Biochemist: Which surface of the target, a DUF952 domain-containing protein, does this 63-residue minibinder cover?

The target is: MNAADDQPLFHAAMPDDWATAFETGEYTMSTRGQTLAEVGFIHLSTREQVEGTANRFYADVDQLVLLTIDPLKVPSEIKWEAPAPGVDTLFPHIYGPLPISAVITTNYWLRSIDADGAGWRLDDLA

The starting binder is: MLDLEGLTREELERVFAAFEAVAHELFHGDGPPTPEQRRMLAEQSRQISRAFAEEAERARAAQ

Here is the predicted structure of the unmutated complex.
């Protein structure tokens, strides 16, 4: 095992979806509006990918909760998969529910607005 | 019920950190959280989220 295999993974959660996960002990949403049941996996990001994901899929959302996940605590399989055929970039996918006990930390994340446009930036984490 | 009205961003960050520490202890301790603890955590999570949204709105209105 090398350092890349145990580095934390990230997920941008809608605040109400994260709050609801406390009721069951598991988080079961994938990318915005898609459930684990509908797509078969929970889409995650590396640290380098998560801003891009947030800006692509959550550009009109004002606040998120950023979940930092310990992949060693996730019981379901994590597969690194391309989002489309012919794309070389791989994203981590959990093939099962995400237990809250696998989430190392959470950060409240507010979308910034600036003269060049609005954006999700890790430097703006609460 | 948390009383978060009017807190600054820095105060809310401390509240969130304290909440996170409690939630972490309950989910990583001996046995799962009780249904009452789960409901309390869900409610507090929503209160903190609303307080951050309200603080952000106050900050924009002051600019």
């Amino acid at each position: 095992m090398n350092a890349a295999d145990d580095q934390p993974l990230f997920h941008a959660a809608m605040p109400d979806d994260w709050a609801t996960a406390f009721e069951t002990g598991e988080y079961t949403m994938s990318t915005r509006g898609q459930t684990l049941a509908e797509v078969g996996f929970i889409h995650l990001s590396t640290r380098e990918q998560v801003e891009g994901t947030a800006n692509r899929f959550y550009a009109d959302v004002d606040q998120l909760v950023l979940l930092t996940i310990d992949p060693l605590k996730v019981p379901s399989e994590i597969k690194w998969e391309a989002p489309a055929p012919g794309v070389d970039t791989l994203f981590p996918h959990i093939y099962g529910p995400l237990p809250i006990s696998a989430v190392i930390t959470t950060n409240y994340w507010l979308r910034s607005i600036d003269a060049d446009g609005a954006g999700w930036r890790l430097d703006d984490l609460a | 019920m948390l009383d978060l009205e009017g807190l600054t961003r820095e105060e809310l960050e401390r509240v969130f950190a304290a909440f996170e520490a409690v939630a972490h202890e309950l989910f990583h301790g001996d046995g799962p959280p009780t249904p009452e603890q789960r409901r309390m955590l869900a409610e507090q999570s929503r209160q903190i989220s609303r307080a951050f949204a309200e603080e952000a709105e106050r900050a924009r209105a002051a600019q």

Structural biologist: Two binder helices cover the target helix bearing D16, A19, F22 and E23, a patch around I100, and the strand carrying T106, Y108 and L110. All structures and binding outcomes here are computed, not measured. Each candidate is compared with the reference, the best design so far, beginning with the starting binder.

Biochemist: Which binds more tightly, the A42L candidate or the reference?

Structural biologist: The reference, by a large predicted margin. Binder A42, in helix 2, sits against target E23, and with leucine no reliable binding arrangement emerges. The likely inference is that there is too little room for a bulky side chain.

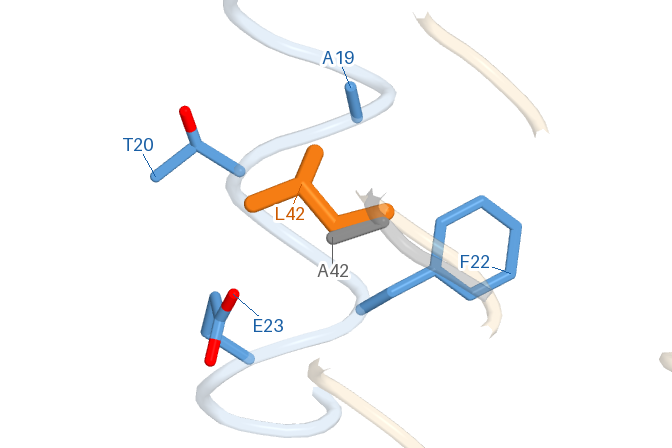
A42L laid onto the reference pose, with the old side chain gray, the new one orange and target A19, T20, F22 and E23 blue. In every panel, a dashed line is a polar contact in that particular model; only those that persist from model to model count as bonds in the text.

Biochemist: Were the binder to carry R38G, how would it fare?

Structural biologist: Likely on par with the reference. This helix 2 arginine rests on target F22 and E23, which glycine only grazes. Its packing appears dispensable, although a new contact between binder R60 and target I113 may compensate.

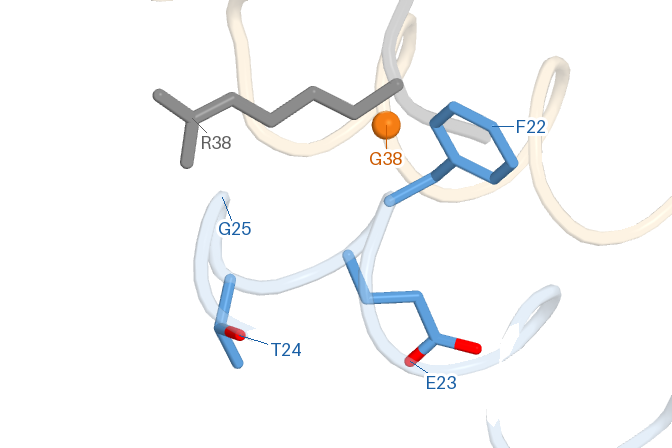
R38G beside target F22, E23, T24 and G25.

Biochemist: Does A23L make the binder stick better?

Structural biologist: No, predicted binding stays roughly where it is. Alanine and leucine both meet target F22 from helix 1, so the extra bulk seems to fit without finding another partner.

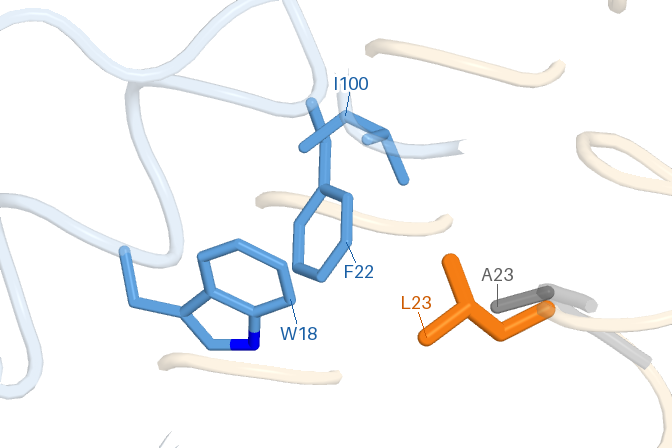
A23L with target W18, F22 and I100.

Biochemist: Is binding increased, decreased or unchanged by R46E?

Structural biologist: Decreased, in the prediction. Binder R46, in helix 2, forms a salt bridge with target D16, hydrogen-bonds to T20 and lies against A19. Glutamate keeps only a faint touch on A19, and its negative charge probably suits the neighborhood of D16 poorly.

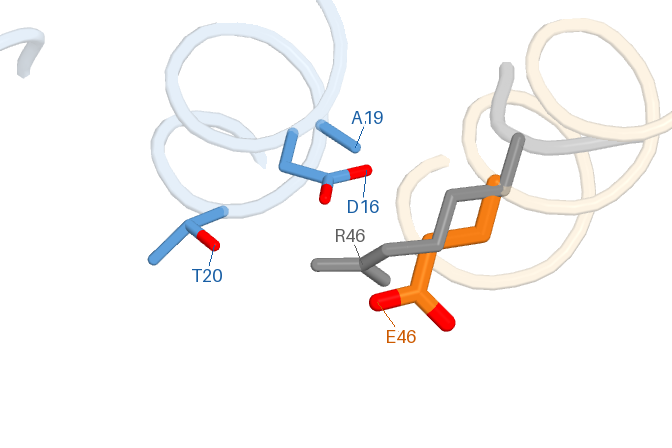
R46E with target D16, A19 and T20.

Biochemist: Should L41A be avoided?

Structural biologist: Not necessarily; it is predicted to be neutral. Alanine still reaches target F22 from helix 2, suggesting that this contact does not need leucine's length.

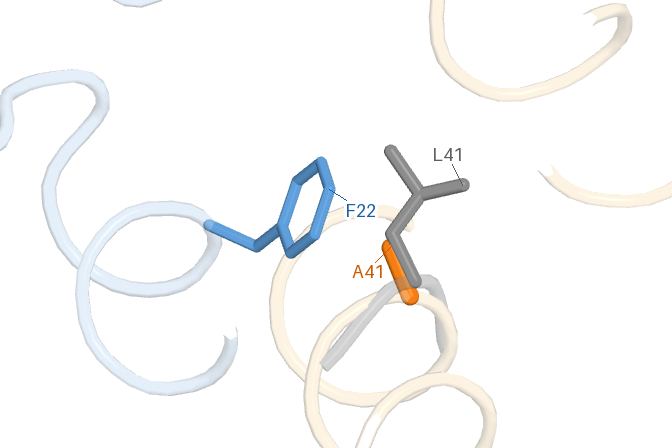
L41A next to target F22.

Biochemist: Compare E20V with the reference: which holds the target more tightly?

Structural biologist: Neither; their predicted binding looks equivalent. Binder E20, in helix 1, lies against target T105 and T106 and hydrogen-bonds to the T106 backbone. Valine loses that bond and only skims both residues, so these contacts seem to add little net benefit.

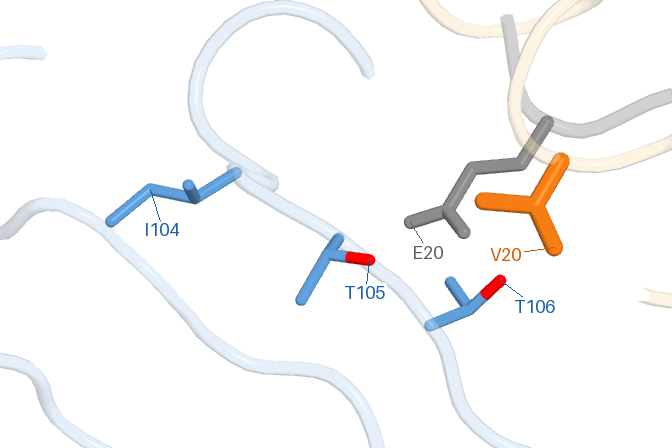
E20V with target I104, T105 and T106.

Biochemist: How would a candidate carrying S45A fare?

Structural biologist: About as well as the reference, by prediction. Either side chain nestles against target A19 and F22 from helix 2, so the serine hydroxyl appears unnecessary.

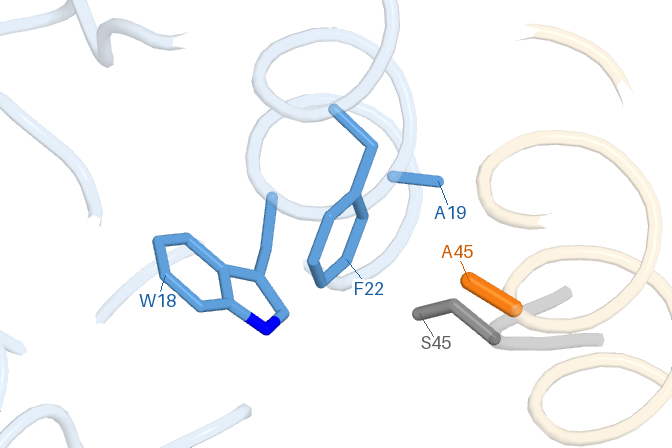
S45A beside target W18, A19 and F22.

Biochemist: Does F52E improve the binder's grip?

Structural biologist: No, it makes predicted binding far worse. Binder F52, in helix 2, leans on target Y108 and A126, whereas the glutamate candidate has no dependable placement. Putting a charge in this largely nonpolar spot probably costs both ring packing and favorable contact with water.

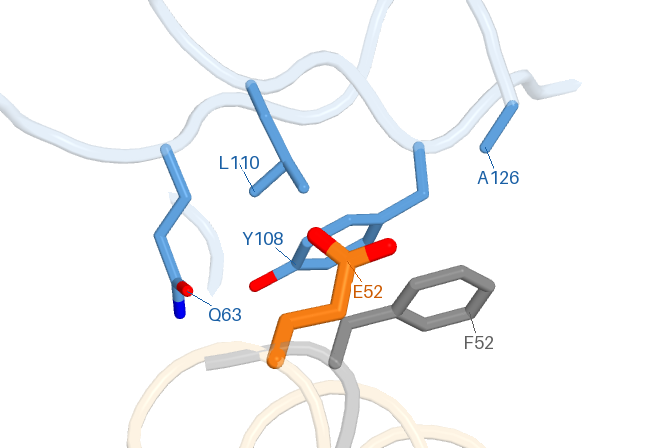
F52E laid onto the reference pose, with target Q63, Y108, L110 and A126.

Biochemist: How would you classify the effect of F52W?

Structural biologist: Predicted binding is essentially unchanged. Tryptophan keeps target Y108 and A126 and adds L110, while binder I48 also meets Y108. With F52E, this suggests that the site favors an aromatic or nonpolar group, with no reward for a larger ring.

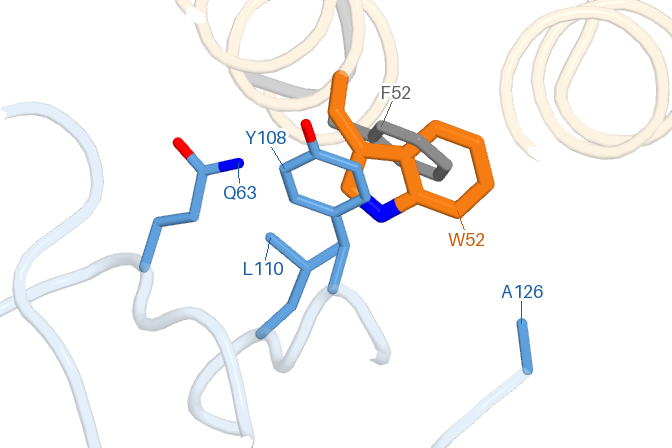
F52W with target Q63, Y108, L110 and A126.

Biochemist: Is R38V a swap to avoid?

Structural biologist: Yes, predicted binding drops sharply. Where arginine meets target F22 and E23, valine yields no trustworthy complex. Since glycine is tolerated, losing arginine cannot alone explain this. Valine's branching close to the backbone may fit badly, but the contacts do not settle it.

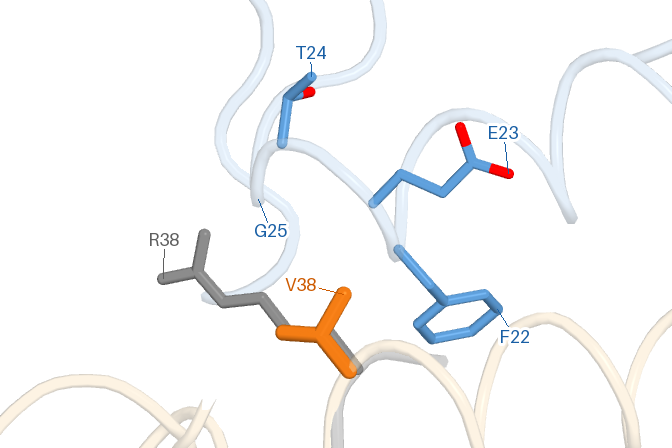
R38V near target F22, E23, T24 and G25.

Biochemist: Which is the tighter binder, S49V or the reference?

Structural biologist: Neither, according to the predictions. Binder S49, in helix 2, touches target Y108 and hydrogen-bonds through its backbone to Q63 and Y108. Valine loses those bonds but contacts target P15 as well as Y108, plausibly an even trade of polar for nonpolar interactions.

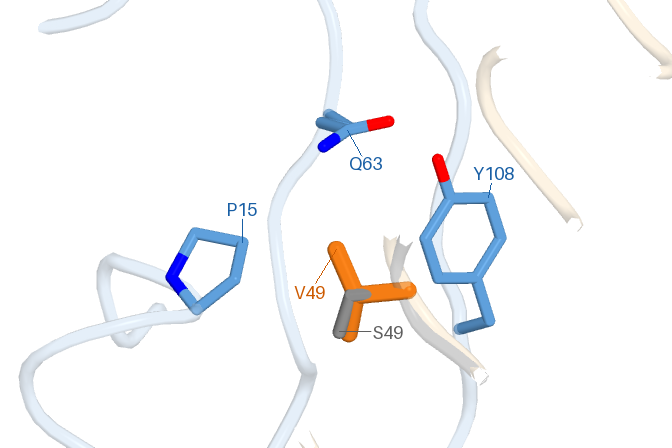
S49V with target P15, Q63 and Y108.

Biochemist: Were the binder to carry A56G, how would it compare?

Structural biologist: Likely level with the reference. This helix 2 alanine only brushes target L110, and glycine makes no lasting contact, so there seems little to lose.

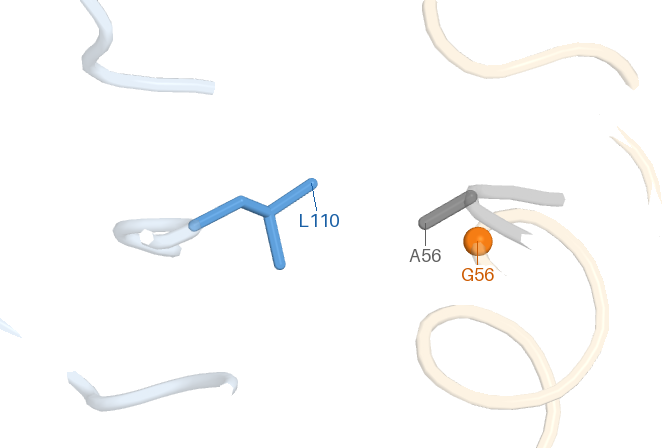
A56G with target L110.

Biochemist: Does R46P help the binder stick?

Structural biologist: No, computed binding is far worse. Proline keeps the contact with target A19 but loses the D16 salt bridge and T20 hydrogen bond. The binder also shifts, and its E20 loses contacts with the target strand. Proline lacks the backbone hydrogen that helices rely on, which may explain why it does more harm than glutamate.

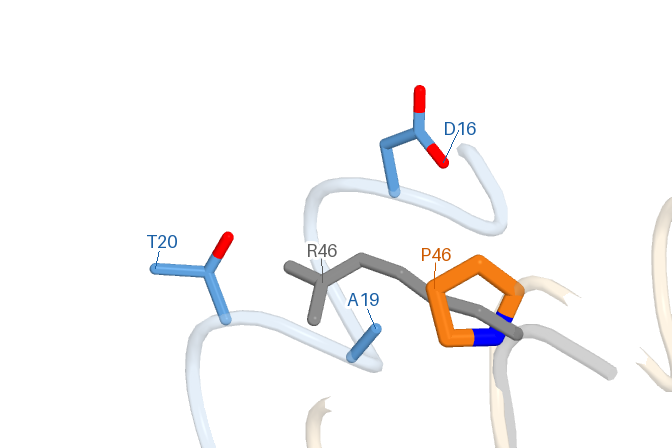
R46P beside target D16, A19 and T20.

Biochemist: Is binding increased, decreased or unchanged with E13L?

Structural biologist: Greatly increased, in the prediction, so this candidate becomes the reference. In helix 1, glutamate rests on target A126, while leucine lightly touches Y108 and L110. Binder E20 now hydrogen-bonds to target W18 and T106, giving up T105 and the T106 backbone, and binder S49 loses its bond to target Q63. Leucine's faint contacts hardly explain so large a gain; removing a charge beside a nonpolar patch may contribute.

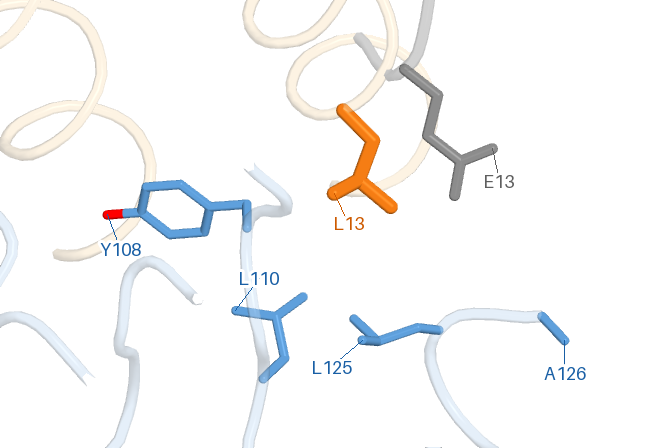
E13L with target Y108, L110, L125 and A126.

Biochemist: On top of E13L, should A56I be avoided?

Structural biologist: No, it boosts predicted binding, and E13L/A56I becomes the reference. Alanine here just grazes target Q63, whereas isoleucine settles against D62. Binder S49 regains its backbone bond to Q63. The added reach may outweigh two new like-charge approaches: binder E57 near target D62, and binder R60 near target R111.

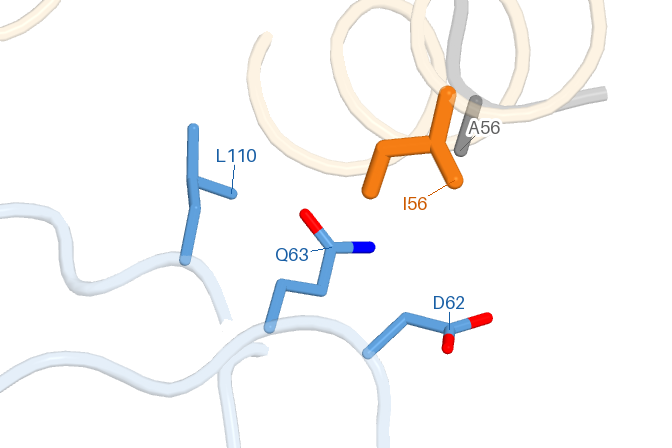
A56I with target D62, Q63 and L110.

Biochemist: Add F27Y and compare it with that reference: which binds more tightly?

Structural biologist: Neither; they are predicted to be equivalent, so phenylalanine stays. From helix 1, both rings lie against target F22, G25 and I100. Tyrosine adds a hydrogen bond to the F22 backbone, which perhaps only repays the cost of taking its hydroxyl out of water.

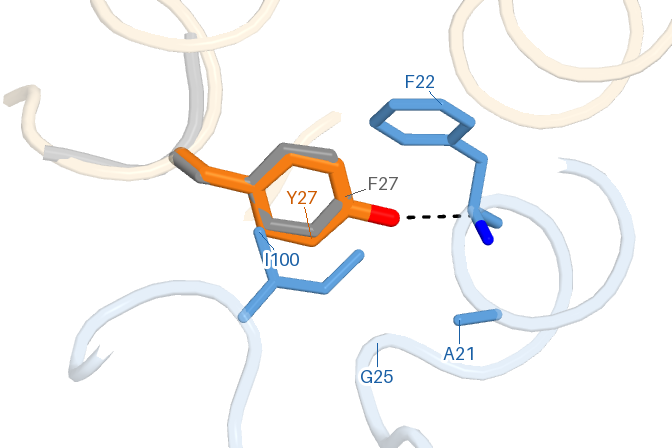
F27Y with target A21, F22, G25 and I100.

Biochemist: Which candidate ranks best overall?

Structural biologist: E13L/A56I, which has a confidently modelled interface and is predicted to bind far better than the start.

Its sequence is: MLDLEGLTREELLRVFAAFEAVAHELFHGDGPPTPEQRRMLAEQSRQISRAFAEEIERARAAQ

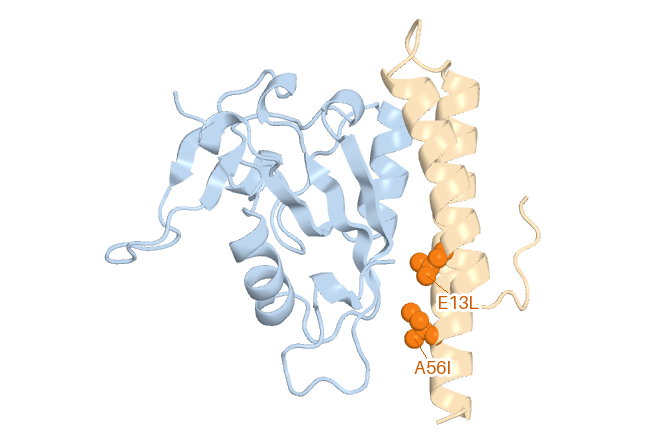
The final complex, with the target pale blue, the binder pale orange and the E13L/A56I side chains as orange spheres.

Biochemist: What does this target want from a binder?

Structural biologist: The predictions favor nonpolar cover for two patches. Binder F19, A23, F27 and L41 gather around target F22, while binder F16 and F52 cover the strand around target Y108, although no swap probes binder F16 or F19. The clearest preferences on the binder are arginine at 46, pairing with target D16 and, in the final design, E23; an aromatic ring at 52; leucine over glutamate at 13; isoleucine over alanine at 56; and a small residue at 42.

They disfavor glutamate at 13, 46 or 52, leucine at 42, valine at 38 and proline at 46. Binder positions 20, 23, 27, 41, 45 and 49 tolerate the swaps tried, and an extra contact alone does not guarantee better predicted binding.